User: The target is the molybdate transport system regulatory protein: MTKSPNDQPRADAPAPAQAQKPARPDVRFRMRIIQDGTIALGPGKVSLLEAVREHGSISAAARSLNMSYRRAWLLMDELNRALASPATVSEHGGQSGGGSMLTPVGEEIVRLYRSIEARAAAVCEAEIEALVKLVKT

The starting nanobody, numbered sequentially along its chain, is: QWQLVESGGGLVQAGGSLRLSCTASGFTGKIVAMGWYRQTAGNEREWVAFIYSNGSLLYADSVKGRFTISRDNAKNTVYLQMNSLKPEDTAVYYCAAVVRRDSKGYEYWGQGTPVTVSS

Co-folded model of the target and the binder:
Amino acid sequence: MTKSPNDQPRADAPAPAQAQKPARPDVRFRMRIIQDGTIALGPGKVSLLEAVREHGSISAAARSLNMSYRRAWLLMDELNRALASPATVSEHGGQSGGGSMLTPVGEEIVRLYRSIEARAAAVCEAEIEALVKLVKT
Amino acid sequence: QWQLVESGGGLVQAGGSLRLSCTASGFTGKIVAMGWYRQTAGNEREWVAFIYSNGSLLYADSVKGRFTISRDNAKNTVYLQMNSLKPEDTAVYYCAAVVRRDSKGYEYWGQGTPVTVSS
Repeated sequence: MTKSPNDQPRADAPAPAQAQKPARPDVRFRMRIIQDGTIALGPGKVSLLEAVREHGSISAAARSLNMSYRRAWLLMDELNRALASPATVSEHGGQSGGGSMLTPVGEEIVRLYRSIEARAAAVCEAEIEALVKLVKT
Repeated sequence: QWQLVESGGGLVQAGGSLRLSCTASGFTGKIVAMGWYRQTAGNEREWVAFIYSNGSLLYADSVKGRFTISRDNAKNTVYLQMNSLKPEDTAVYYCAAVVRRDSKGYEYWGQGTPVTVSS
């Protein structure tokens, strides 16, 4: 029995779906809410919430994000402890073994975060394009 | 054993009002939020309004200004006052409680109470 270095999930998608678009820098907003020196909310935790909503469990969400289960669990635990009411709960109401789902707080976090990103991108389109032109191709 | 007992549903004309109530009992752990979801035929359940143990309120955009959630702590009961009802508010309304136990969160659902708003 041998574990291969190539057992890792691939970090990138296969190339050809948009293979010949001009090379453009990928622009990503990375807003973070910092409380007491700790990231209470940021793009990693929001992406994890979206993955849990889509896949129904922390383990499936972690896999979709190419993240270990332990890291996903720690991020979710950190997020939920920072909130007065948790962003995720067990779908089966008090029993272990069920999936995970977002609470209304969790849904609102995702909605607001993505709305802020979309609005910022739209309002600052010209500035973003100007910055992109300064990046070496 | 935990229980969420809902009441107050029914049939009402557009523009009318209804008040839903939900009483919680028998939960292990701390109830940190209570509120309502609703589900229309053929659609996924959507959250409507929640009240949190710290007094904070959260409303879905579709009901802001028309629905008011409140709590009677002495009776462990939450109320949803639904005013200016529209036909699109027709749904089964499910009471929900969010409970924190050992650092984990759990959500429990009532049986649902039908609300029909006729034009």

Model: Every structure, and every gain, loss or tie, is computed rather than measured.

User: Is the nanobody mutant with F50V, R101Y and G105I predicted to outperform the starting sequence at binding?

Model: No, it is predicted to underperform badly. Originally, F50 in the binder's CDR2 loop rests on target P104. In CDR3, R101 grazes target G94, and G105 forms a backbone hydrogen bond with target S90. The mutant has no reliable pose. Shrinking F50 or crowding that bond could be responsible, but the mutations cannot be judged separately.

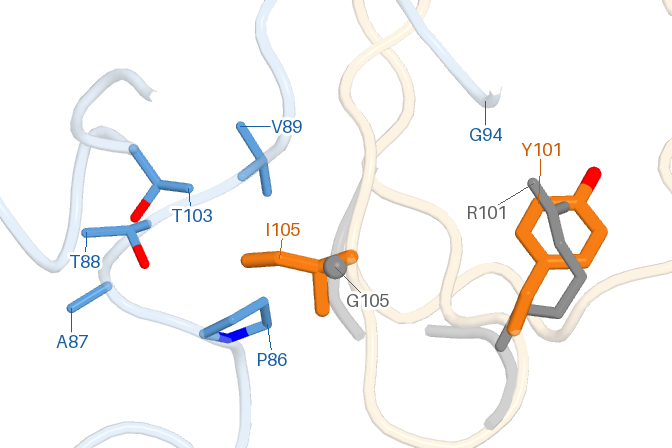
G105I and R101Y are overlaid on the starting pose, with old side chains gray, new ones orange, and target P86, V89 and G94 among the residues in blue. In every panel, a dashed line is a polar contact in that particular model; the text goes by what most predictions agree on, which may be fewer bonds.

User: Does R100Y tend to improve or spoil predicted binding?

Model: It spoils predicted binding severely. Binder R100 hydrogen-bonds to the backbone of target N80 and L83, and with tyrosine the binder cannot be placed confidently. A rigid ring may fit poorly where a flexible arginine lies.

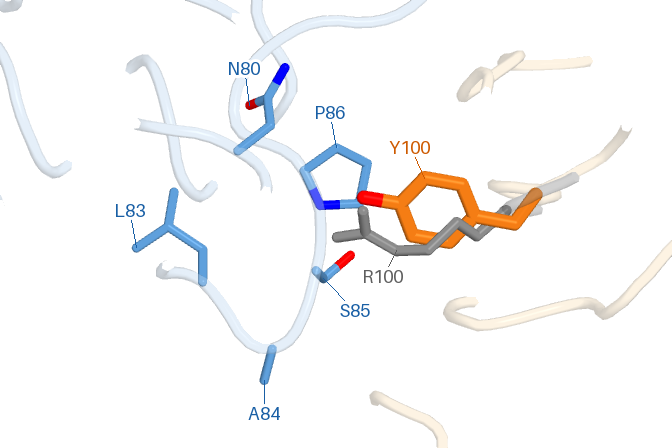
R100Y is shown with target N80, L83 and S85.

User: Is the computed effect of Y106F on affinity enhancing, neutral or detrimental?

Model: Neutral, as computed. Either ring in CDR3 lies against target S90, G93 and G94, suggesting that the hydroxyl adds little.

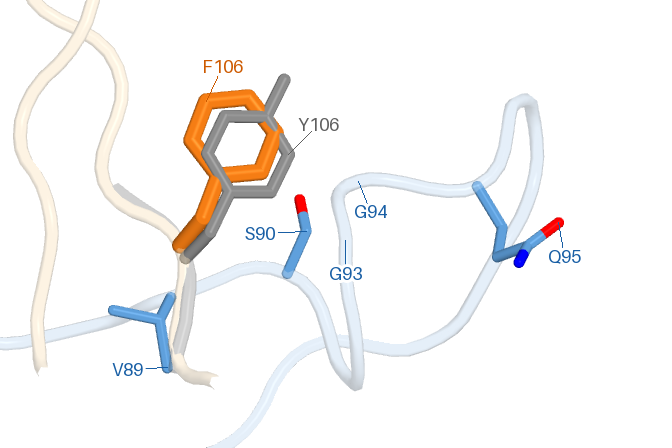
Y106F is shown with target S90, G93 and G94.

User: Is E107D expected to bind better than the parent sequence?

Model: No, it is expected to bind far worse. Binder E107, in CDR3, presses against target V89, while the mutant finds no dependable pose. Aspartate keeps the charge but is one carbon shorter, so reach probably matters here.

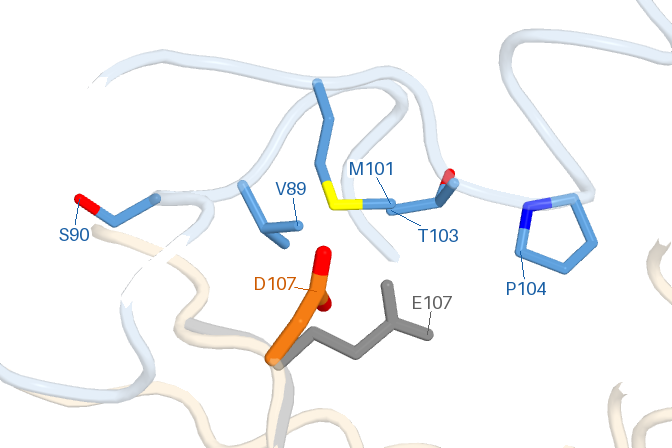
Binder E107D is overlaid on the parent pose beside target V89, S90 and M101.

User: Does G105Y help or harm modelled binding?

Model: It seems to do neither. The binder keeps its backbone bond to target S90, and the new ring meets target P86. However, binder V32 loses its packing against target S85, and binder R100 loses its bonds to target N80 and L83. Gain and loss may cancel, and those R100 bonds appear dispensable here. The parent sequence is still the original.

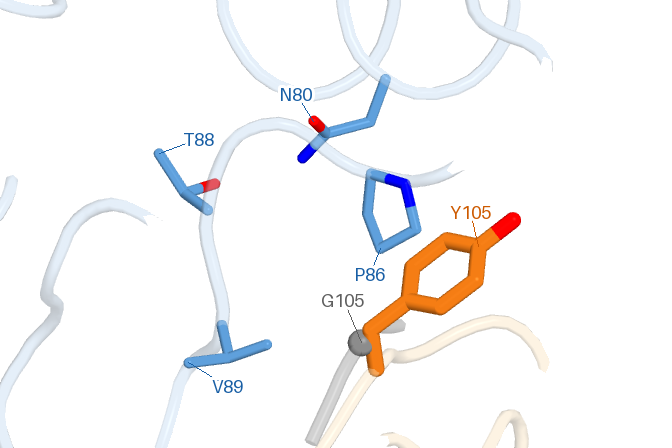
G105Y is shown with target N80, P86 and V89.

User: How would you classify the predicted effect of V32L, N54D and V98G together?

Model: Strongly detrimental. In the parent sequence, V32 in CDR1 touches target S85, N54 in CDR2 skims target A84, and V98 in CDR3 sits against target P86. No trustworthy pose emerges for the mutant. V98G removes a hydrophobic side chain and may loosen the loop, though any of the mutations could be at fault.

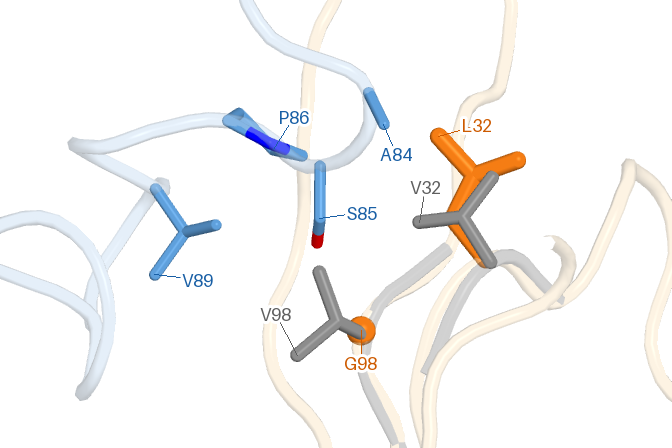
V32L and V98G are overlaid on the parent pose near target A84, S85, P86 and V89.

User: Does R101E with G105Y outperform the parent sequence in predicted binding?

Model: Yes, it is predicted to outperform, and it becomes the parent sequence. Binder Y105 again meets target P86 and keeps the backbone bond, with the same losses at binder V32 and R100. E101 gives up arginine's faint touch on target G94 and has no steady partner, while binder Y108 gains contact with target H92. Since G105Y alone is neutral, R101E appears to make the difference, at least alongside it, perhaps by shifting the loop.

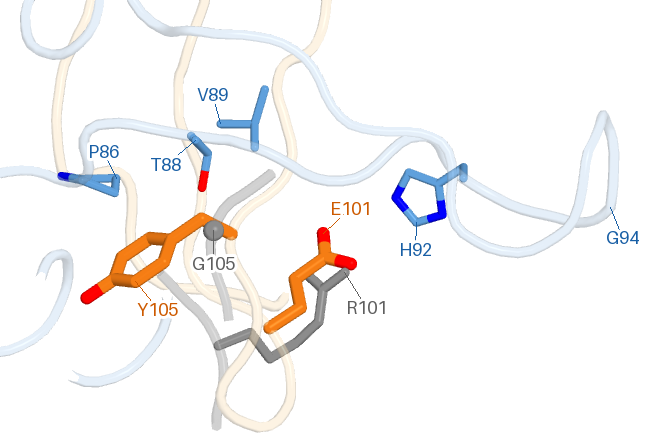
G105Y and R101E are shown with target P86, H92 and G94.

User: Do E101P, Y105N and E107I together improve or spoil predicted binding?

Model: They seem to do neither, so none is kept. Binder position 101 still lacks a steady partner, and N105 retains tyrosine's contacts with target P86 and S90. Binder I107 stays on target V89 and adds a backbone bond to S90. Binder Y37 gains target M101, and binder V98 moves from target P86 to V89. The added contacts bring no net benefit, and do not reveal why.

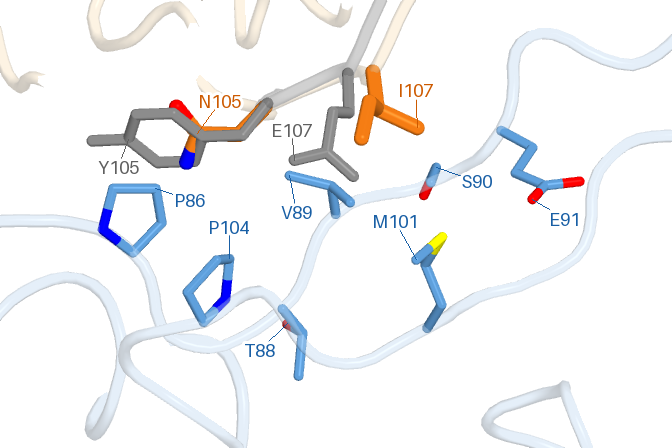
Binder E107I and Y105N are shown with target P86, V89, S90 and M101.

User: Are V32L, A33Y and Y105L jointly enhancing, neutral or detrimental for modelled affinity?

Model: Highly detrimental in the model, leaving no convincing pose. Binder V32 and A33 only brush target S85, with V32 also near target P86, so larger residues may crowd this edge of CDR1. The binder also loses the Y105 ring from target P86, which leaves the cause unresolved.

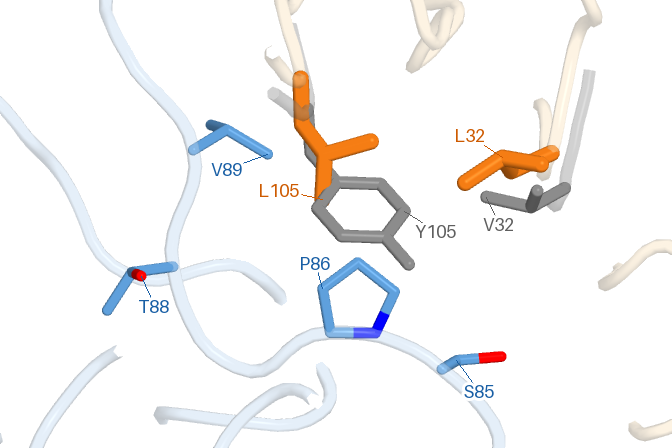
Y105L and V32L are shown with target S85, P86 and V89.

User: Is Y105A predicted to beat the parent sequence at binding?

Model: No, it is predicted to underperform. Like tyrosine, alanine touches target P86 and keeps the backbone bond to target S90, so the contacts alone do not explain the drop. A methyl group may simply cover less of the proline.

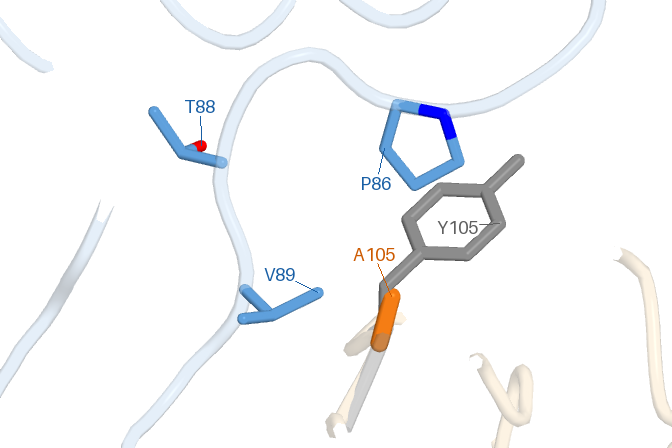
Y105A is shown with target P86, T88 and V89.

User: Does combining Y52M, N54I and Y106Q tend to strengthen or weaken computed binding?

Model: It tends to weaken computed binding. In CDR2, M52 keeps tyrosine's contact with target S85 but loses target V105, which binder L58 picks up, and I54 sits more firmly on target A84. In CDR3, Y106 lies against target S90 and H92, whereas Q106 only grazes them and V89. Losing the aromatic rings plausibly outweighs the gains, though neither loss is isolated.

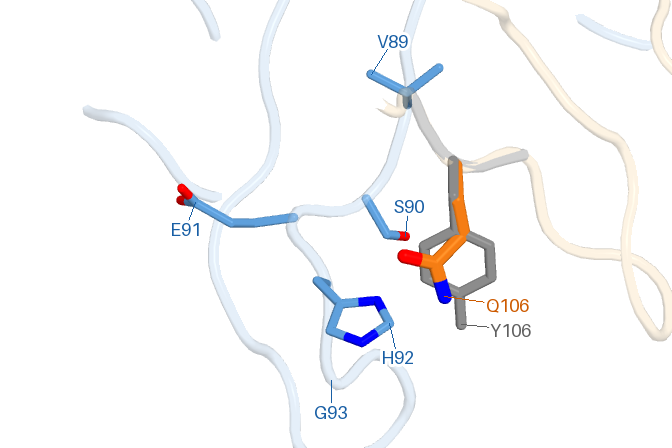
Y106Q is shown with target V89, S90 and H92.

User: How do the predictions classify L58Y with E107W?

Model: Severely detrimental. In the parent sequence, binder L58 rests on target P104 and E108, and binder E107 on target V89. The mutant cannot be positioned reliably, perhaps because one or both rings are too bulky.

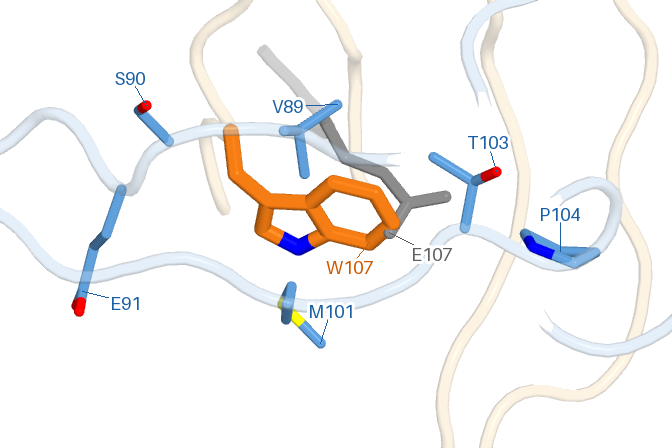
Binder E107W is shown with target V89, E91 and M101.

User: Is E107I alone expected to outperform the parent sequence?

Model: Yes, it is expected to bind better, and it is carried forward. Glutamate packs only against target V89, while isoleucine also reaches target E91 and M101 and adds a backbone bond to S90. Binder framework residues Y37 and W47 gain target M101 and E108 respectively, and binder V98 shifts from target P86 to V89. Isoleucine is hydrophobic and favors extended backbones, which probably suits pairing with this target strand. Its benefit seems to be masked when E101P and Y105N accompany it.

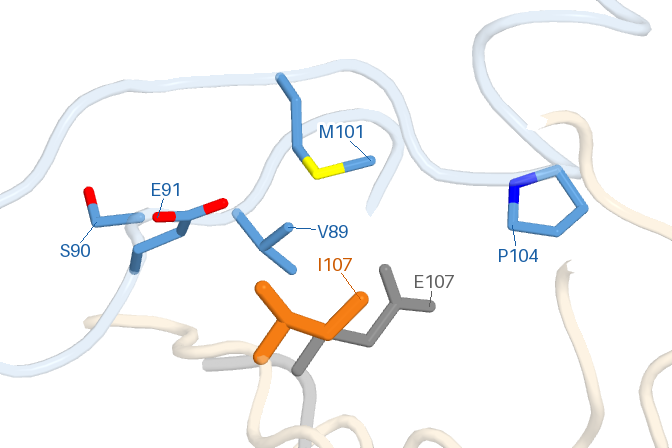
Binder E107I is shown with target V89, S90, E91 and M101.

User: Do E101Y and S103T improve or spoil modelled binding?

Model: Apparently neither, and the parent sequence stays. These CDR3 positions have no lasting target contact before or after, which may explain their tolerance.

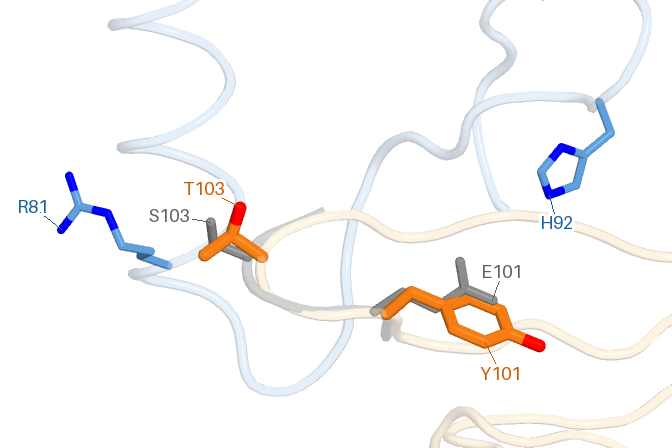
S103T and E101Y are shown with target R81 and H92.

User: Is V98I with Y105N enhancing, neutral or detrimental for predicted affinity?

Model: Neutral by prediction, so neither is kept. Binder I98 holds valine's contact with target V89 and extends to target T103. Binder N105 keeps target P86 and the S90 bond, but loses the contact Y105 now makes with target V89. The changes may offset each other.

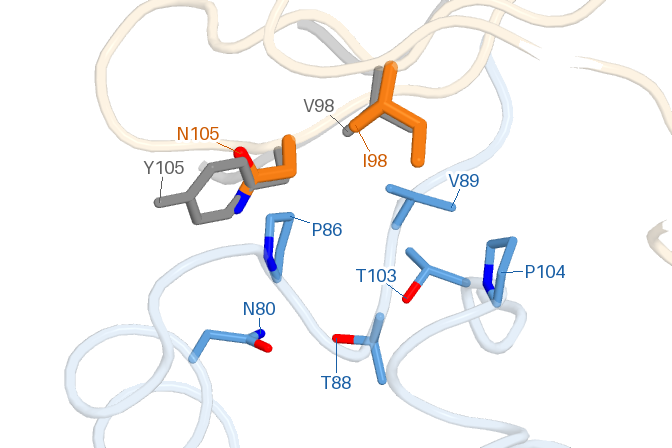
Y105N and V98I are shown with target P86, V89 and T103.

User: Does the mutant with S56L, V98I and K104G outperform the parent sequence in computed binding?

Model: Yes, it is computed to outperform, and all three mutations are kept. In CDR2, L56 lightly touches target V105, where serine has no steady contact. Binder I98 again adds target T103, and binder N54 gains a hydrogen bond to target S85. Neither lysine nor glycine at binder position 104 engages the target steadily, though glycine may ease the CDR3 turn. No single mutation can take the credit.

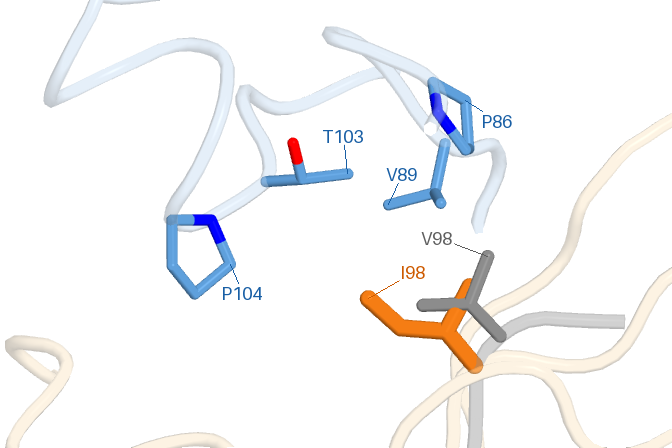
V98I is shown with target V89 and T103.

User: Which design is best overall, and what does this target want from a binder?

Model: That last mutant is best, with far better predicted binding than the start. It carries S56L, V98I, R101E, K104G, G105Y and E107I: QWQLVESGGGLVQAGGSLRLSCTASGFTGKIVAMGWYRQTAGNEREWVAFIYSNGLLLYADSVKGRFTISRDNAKNTVYLQMNSLKPEDTAVYYCAAIVREDSGYYIYWGQGTPVTVSS

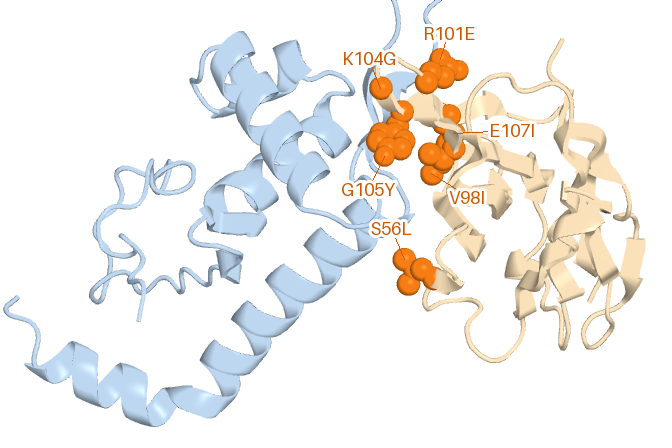
The final complex shows the target in pale blue and the binder in pale orange, with side chains that differ from the start as orange spheres.

The predictions favor a CDR3 that pairs with the target strand, bonding to target S90 through the backbones of binder positions 105 and 107. They prefer a medium, branched hydrophobic residue at 107, against target V89, E91 and M101, with valine or isoleucine at binder position 98 alongside. Binder position 106 appears to want an aromatic ring, and at 105 tyrosine covers target P86 and beats alanine. Binder E101 and Y108 both hydrogen-bond to target H92 in the final model.

Beside that strand, binder W47, F50, Y52 and L58 lay aromatic and aliphatic surfaces over the target helix around P104, V105 and E108. Binder Y37 and W109 cover target M101, and binder N54 bonds to target S85. Binder K64 lies near target R111, a possible repulsion that remains untested.

The predictions argue against aspartate at binder position 107 and tyrosine at 100. Less certainly, because these come only in combinations, they disfavor removing the binder's rings at 50, 52 or 106, placing glycine at 98, or adding much bulk at 32, 33, 58 or 107.